The site posed a problem of mixed chemistry. The target, a bacterial KTSC domain-containing protein, presented a strand with backbone groups available for hydrogen bonding, surrounded by aromatic, acidic and basic side chains. A 79-residue minibinder had to accommodate all of these on one surface.

Target sequence: MSAKEDKFKEIFFTIKEELPSASLEIEADNVSITINSNNPDPTKISMEVTDHVYRVIYWDGYAINEYYDYQNFNKALKKFRKFSEKALINIKKFGIK

Starting binder: GEEKEIRATFPFAKDGEEEEEANAVIKYYFDEKTRLYNLNVIVEYKGKTYPFNFQSKKKLDKNILDRLIYKVKMALARQ

In silico complex, binder last:
């Protein structure tokens, strides 16, 4: 059980408390939080890892994502947390898509 | 896939500022590894440049371009 995994779980449980349909998937090279709904393209926040590059991705449910690449995990985690907060704010304001 | 370039302009103003023209250069290609269209955008606004990265499940058409410009405006506002 890694310290990185614990940090993702902390972020996820904050979201899950507010949005019960949220799910977390942790894999070797990919972590994602999905806000499940009837939309076939749901809101999703993810971090993909290749070599030493961490890509943080935010899908807002409309065919286009936004992403940023980092070489430092803590910077990537900060962005992942910010995207998670943005998703929560957007859903509280506009509803689940 | 072969990289293409599209140029767009749009009016933009931050809070409390006068509206000015922003210029976007959008580099667009299909990434075979992810099977997504990469949309790499450089915006010039008030003498500064801002890079933004997006990916699309759909090929760039007028509808996707309009959606992209909206997302670019939102990203630029966070600067």
């Amino acid at each position: 059980m890694s310290a990185k995994e614990d940090k993702f779980k902390e972020i996820f449980f904050t979201i899950k408390e507010e949005l019960p349909s949220a799910s977390l998937e942790i894999e070797a090279d990919n972590v994602s939080i999905t806000i499940n709904s009837n939309n076939p393209d749901p809101t999703k926040i993810s971090m993909e890892v290749t070599d030493h590059v961490y890509r943080v991705i935010y899908w807002d449910g409309y065919a286009i994502n936004e992403y940023y690449d980092y070489q430092n995990f803590n910077k990537a985690l900060k962005k992942f947390r910010k995207f998670s907060e943005k998703a929560l704010i957007n859903i509280k304001k506009f509803g689940i898509k | 896939g072969e990289e293409k370039e599209i140029r767009a302009t749009f009016p933009f103003a931050k809070d409390g500022e006068e509206e000015e023209e922003a210029n976007a250069v959008i580099k667009y290609y299909f990434d075979e590894k992810t099977r997504l269209y990469n949309l790499n955008v450089i915006v010039e606004y008030k003498g500064k440049t801002y890079p933004f990265n997006f990916q699309s499940k759909k090929k760039l058409d007028k509808n996707i371009l309009d959606r992209l410009i909206y997302k670019v405006k939102m990203a630029l506002a966070r600067q």

All structures and outcomes here are predictions from a model, and none was checked by experiment.

In the starting complex, the binder's fourth strand lay along the target's, with backbone hydrogen bonds from binder N53, Q55 and the loop residue K57 to target Y67, N65 and A63, respectively. The binder's helix contributed salt bridges to target D60 and E66. Every replacement below was in the binder, and each mutant was built on and compared with the baseline, the best design up to that point.

## Mutant 1

M74->E was favored by the calculation. Methionine at this helix position had no steady contact with the target, whereas glutamate formed a salt bridge with target K86. Binder K58 also began to pack on target A63. Giving the lysine an oppositely charged partner probably accounted for the gain, and E74 entered the baseline.

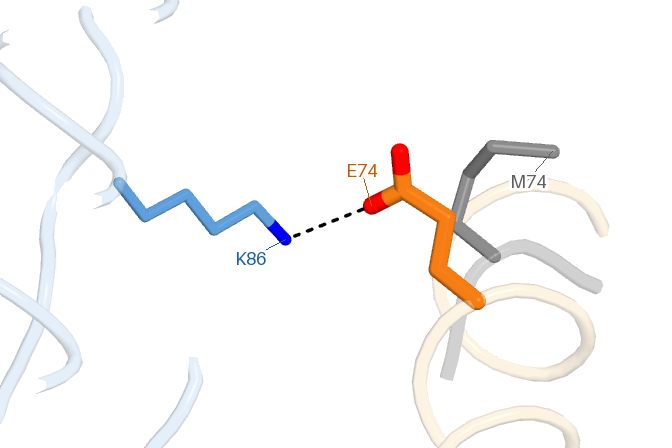
M74->E beside target K86, with the old side chain gray, the new one orange and target residues blue, as in all the close-ups. In every panel, a dashed line is a polar contact in that particular model; only those that persist from model to model count as bonds in the text.

## Mutant 2

L36->F + Q55->E + R78->L scored level with the baseline and was not kept. In the binder's strands, F36 gave up leucine's packing on target W59, while E55 retained the backbone pairing with target N65 and added a salt bridge to target R55. In the helix, L78 packed on target K86, removing arginine's like-charge encounters along with its salt bridge to target E66. Binder K57 lost its contacts with target D41 and W59. Gains and losses may have cancelled.

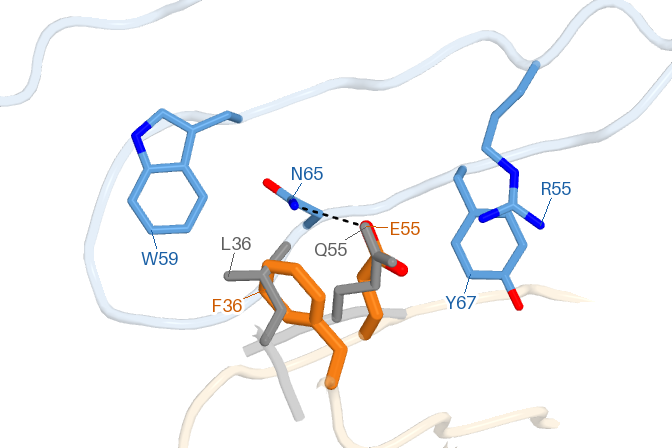
Q55->E and L36->F with target R55, W59, N65 and Y67.

## Mutant 3

F52->M was inferior by the score. Both side chains only grazed target Y68, but packing disappeared elsewhere: binder L36 on target W59, binder K57 on target D41, and binder K58 on target A63. The ring may have helped position the binder's strands. F52 stayed.

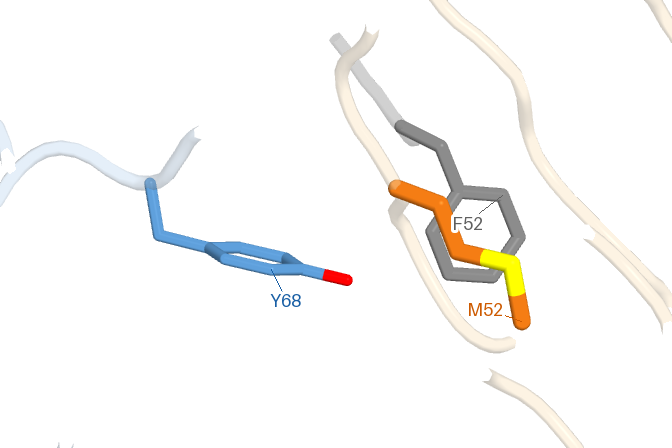
F52->M near target Y68.

## Mutant 4

The predicted effect of E18->P + N53->P was negative, and neither was retained. Binder loop position 18 had no lasting target contact either way. Binder P53 still packed on target Y67 but lost the backbone hydrogen bond, consistent with proline having no amide hydrogen to donate. That was a plausible cause, although this pair could not separate the two replacements.

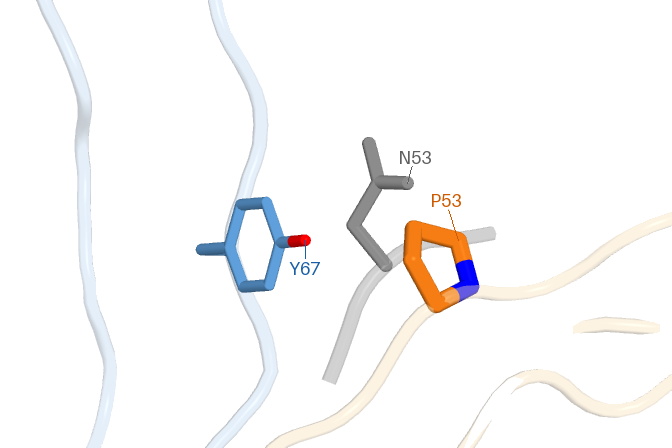
N53->P against target Y67.

## Mutant 5

N53->T + Q55->T scored far below the baseline and was dropped. No reliable complex was predicted, so new contacts could not be read. The original residues had paired with target Y67 and N65, and binder Q55 also used its side chain there. Threonine generally suits strands, but its short, branched side chain may have been unable to reproduce those contacts.

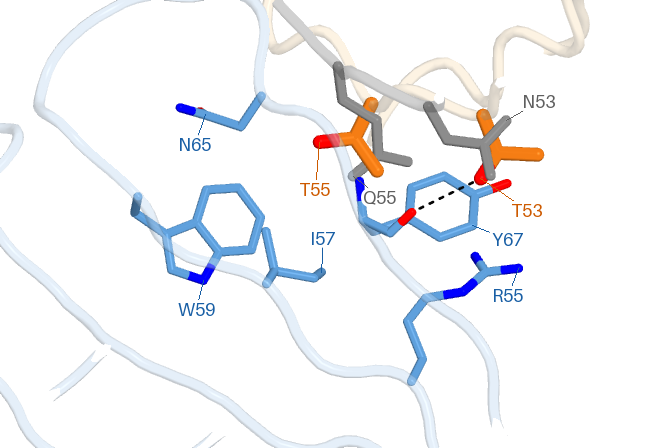
Q55->T and N53->T with target R55, I57, W59, N65 and Y67.

## Mutant 6

E74->L was disfavored by the calculation. The salt bridge to target K86 vanished, leucine found no steady partner, and binder K58 left target A63. With both methionine and leucine inferior here, the glutamate's charge appeared to be what mattered, and E74 remained.

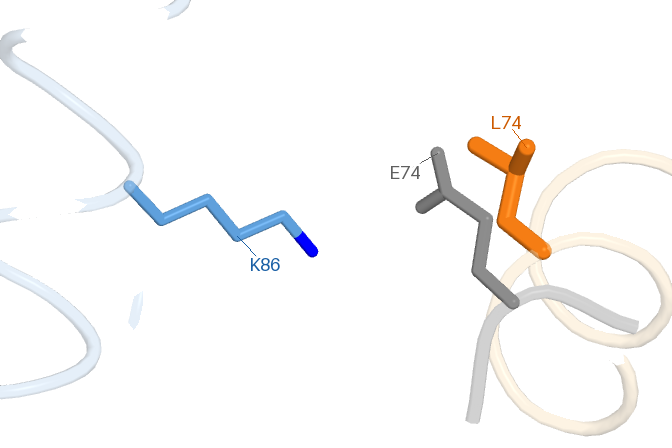
E74->L beside target K86.

## Mutant 7

For Q55->Y + K57->L + A75->K, the predicted effect was strongly negative, and the baseline stood. The model could not place the binder with confidence. The mutant removed both the amide that hydrogen-bonded to target N65 and the charge that paired with target D41, while putting a lysine where a helix alanine had skimmed target E66. No single replacement could be blamed.

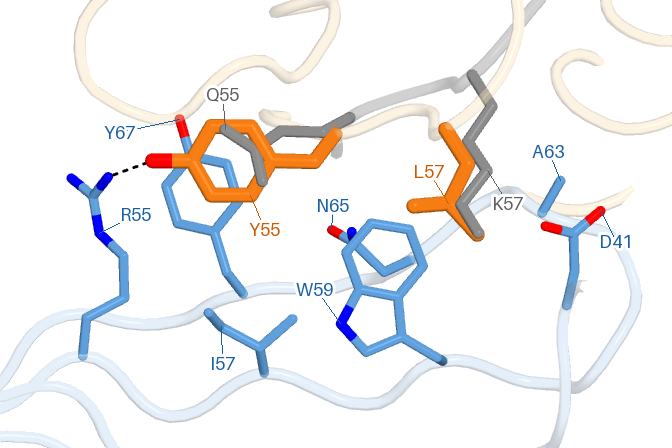
Q55->Y and K57->L with target D41, R55, I57, W59, A63, N65 and Y67.

## Mutant 8

L60->I + I64->T scored above the baseline, and both were carried forward. Binder loop position 60 made no steady target contact before or after. In the helix, the binder's I64 had packed on the target's own I64, which the smaller threonine merely brushed. These contacts did not explain the improvement.

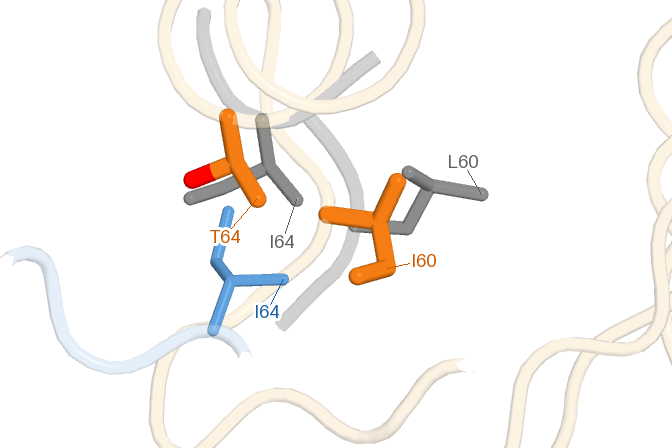
Binder I64->T and L60->I with target I64.

## Mutant 9

K57->V was far inferior by the score and was discarded. The binder had no dependable placement. Lysine had laid its long chain against target D41, W59 and A63 and formed a salt bridge with that aspartate. Valine offered neither the reach nor the charge, a likely reason for the result.

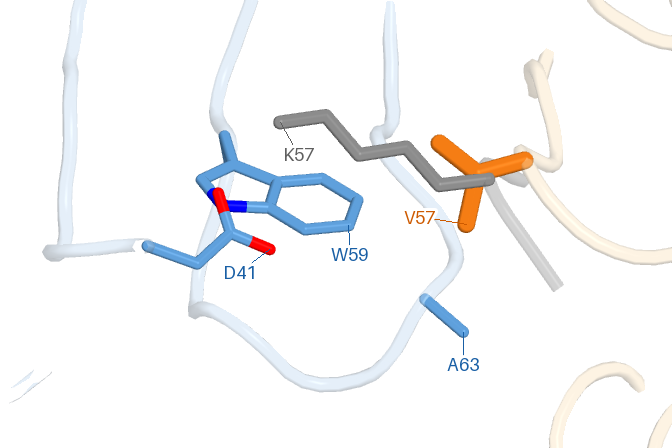
K57->V with target D41, W59 and A63.

## Mutant 10

The calculation strongly disfavored N40->D + F54->K + E74->Q, so none was kept. The binding arrangement became uncertain. Binder N40 had only lightly touched target Y67, but binder F54 had packed on target N65 and E66, and binder E74 had paired with target K86. Losing the ring or the salt bridge could have contributed, as could the added acid.

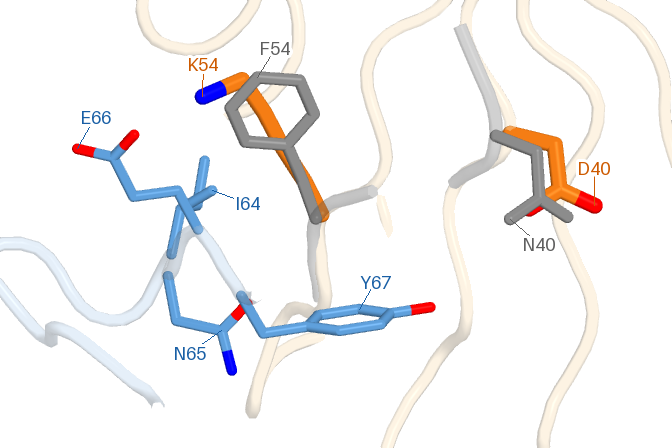
F54->K and N40->D with target I64, N65, E66 and Y67.

## Mutant 11

L36->Q + R67->N scored far below the baseline and was set aside. It yielded no trustworthy complex. Binder L36 had packed on target W59, while binder R67, in the helix, had formed a salt bridge with target D60 and rested on target Y62 and I64. Glutamine was less hydrophobic and asparagine shorter and neutral, so either might have been costly.

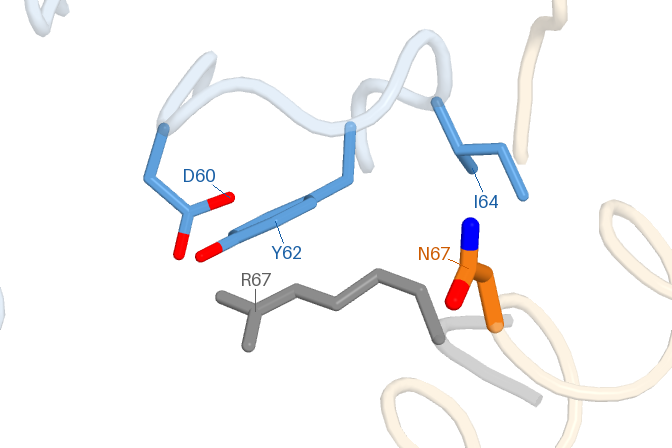
R67->N with target D60, Y62 and I64.

## Mutant 12

L36->K had a large negative predicted effect, and leucine stayed. The model again found no convincing placement. A charged group now occupied a strand position that had packed on target W59. Since phenylalanine had been tolerated in mutant 2, albeit with other changes, this position seemed to need nonpolar character, perhaps for the binder's own fold as well.

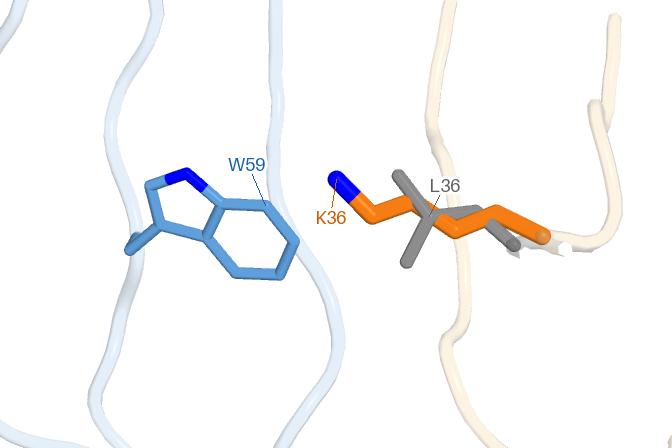
L36->K near target W59.

## Mutant 13

K57->W was heavily disfavored by the calculation and was not adopted. Tryptophan preserved the packing on target D41, W59 and A63 and the backbone bond to A63, and binder L68 gained packing on target I64. However, the salt bridge to target D41 became an ordinary hydrogen bond. As with valine, the missing charge may have mattered, though mutant 2 had lost that bridge without a net penalty, so side-chain shape may also have counted.

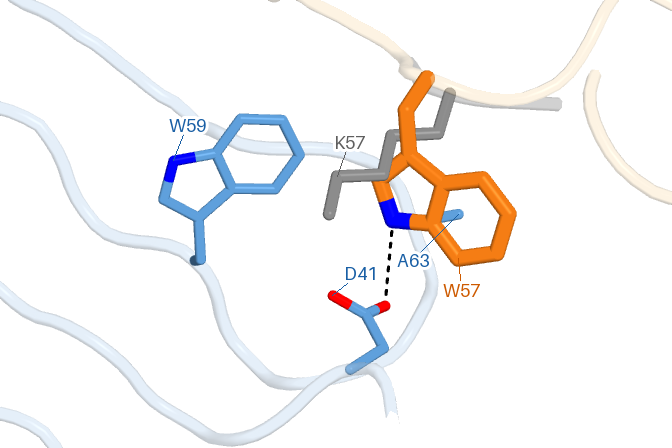
K57->W with target D41, W59 and A63.

## Mutant 14

T49->L + K59->P + L68->I was superior by the score, and all three joined the baseline. Binder positions 49, in a strand, and 59, in a loop, had no steady target contacts, and helix position 68 just skimmed target I64 with either side chain. Proline might have stiffened the loop, but the contacts offered no explanation and no replacement was tried alone.

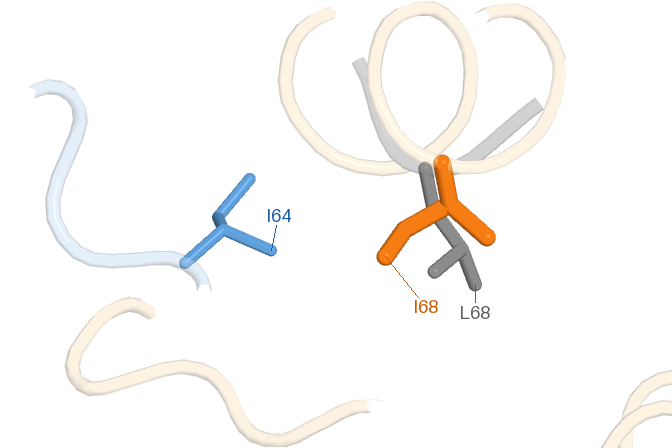
L68->I near target I64.

## Mutant 15

F54->K scored far below the baseline, which kept its phenylalanine. The ring had packed on target N65 and E66, whereas lysine made only glancing contact with them and with target Y67. Despite the nearby glutamate, no salt bridge formed. A broad hydrophobic side chain apparently suited this spot better than a complementary charge.

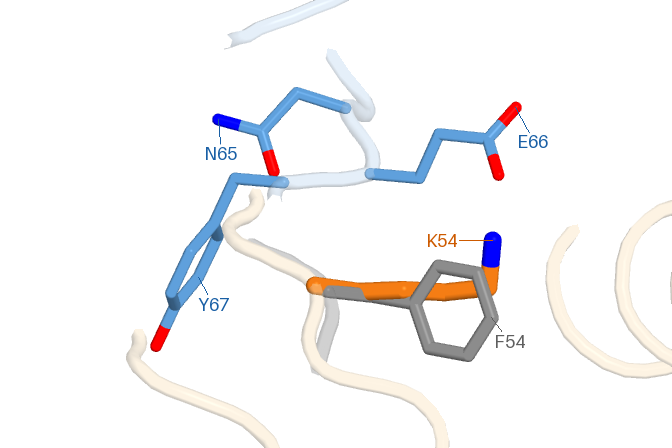
F54->K with target N65, E66 and Y67.

## Mutant 16

The predicted effect of N53->P alone was strongly negative, and it was not kept. No credible complex emerged. Proline could not supply asparagine's backbone amide hydrogen for pairing with target Y67. This supported the reading of mutant 4, although the penalty was larger on this later baseline.

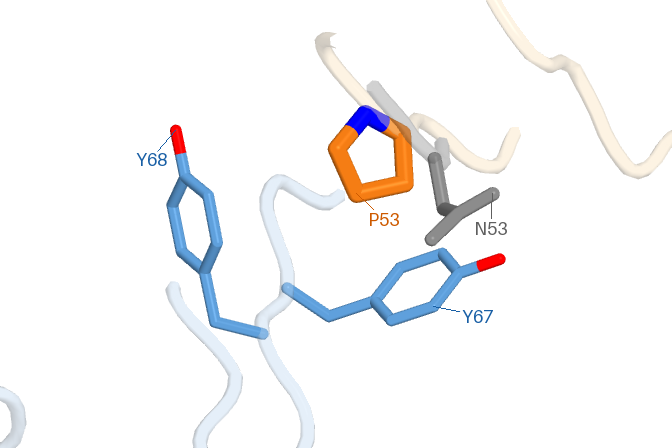
N53->P with target Y67 and Y68.

## Mutant 17

N53->Q + F54->Y + T64->V was far inferior by the score, leaving the baseline unchanged. The binder's position could not be predicted reliably. The changes were chemically modest: a longer amide beside target Y67, an added hydroxyl beside target N65 and E66, and a nonpolar group near target I64. The paired strand may have had little room for adjustment, but the cause was unresolved.

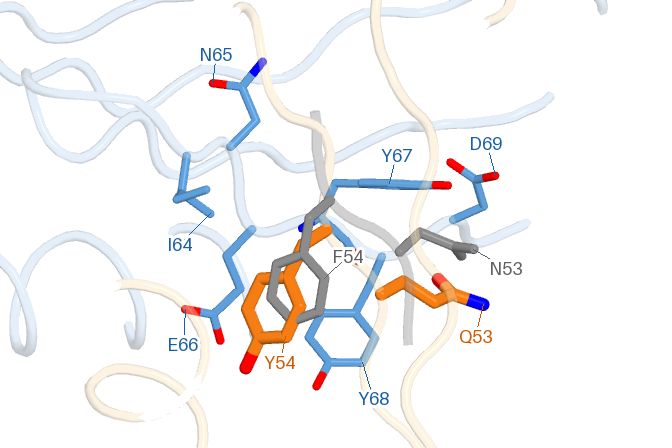
F54->Y and N53->Q with target I64, N65, E66, Y67, Y68 and D69.

## Mutant 18

N53->S + K57->E + R67->H was strongly disfavored by the calculation and was dropped. Its docking was too uncertain to interpret. Serine shortened the side chain that had packed on target Y67, glutamate put an acid where lysine had met target D41, and histidine was a short, mostly neutral substitute for arginine at target D60. Their separate effects were unknown.

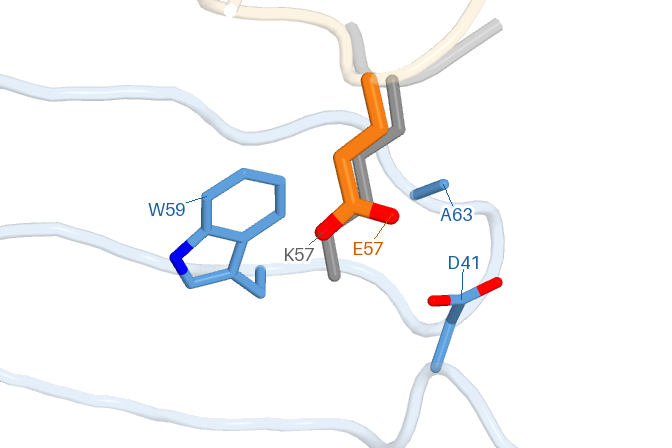
K57->E with target D41, W59 and A63.

## What the predictions favored

The best design was mutant 14, carrying T49->L + K59->P + L60->I + I64->T + L68->I + M74->E. It scored far above the start, and its interface was predicted with confidence.

Final binder: GEEKEIRATFPFAKDGEEEEEANAVIKYYFDEKTRLYNLNVIVEYKGKLYPFNFQSKKPIDKNTLDRIIYKVKEALARQ

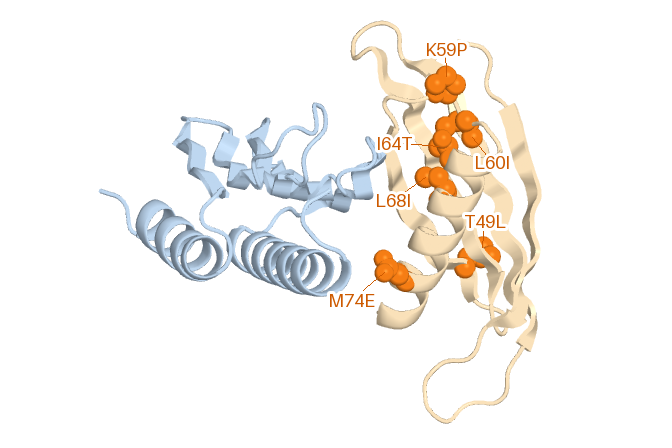
The final complex, with the target pale blue, the binder pale orange and the side chains that differ from the start as orange spheres.

The predictions favored a binder whose N53, Q55 and K57 paired through the backbone with target Y67, N65 and A63. Position 54 suited a hydrophobic ring against target N65 and E66, and position 36 a nonpolar side chain by target W59. Position 55 appeared to suit a long polar group, and position 57 a long, flexible, positive one reaching target D41. Binder F52 was preferred to methionine despite little direct contact.

On the helix, the calculation favored an acid at binder position 74 facing target K86. Binder R67 and K71 paired with target D60, and binder R78 with target E66, although their individual worth was not isolated. The changes to avoid, by these predictions, were proline at binder position 53, lysine at 36 or 54, valine or tryptophan at 57, and a nonpolar residue at 74.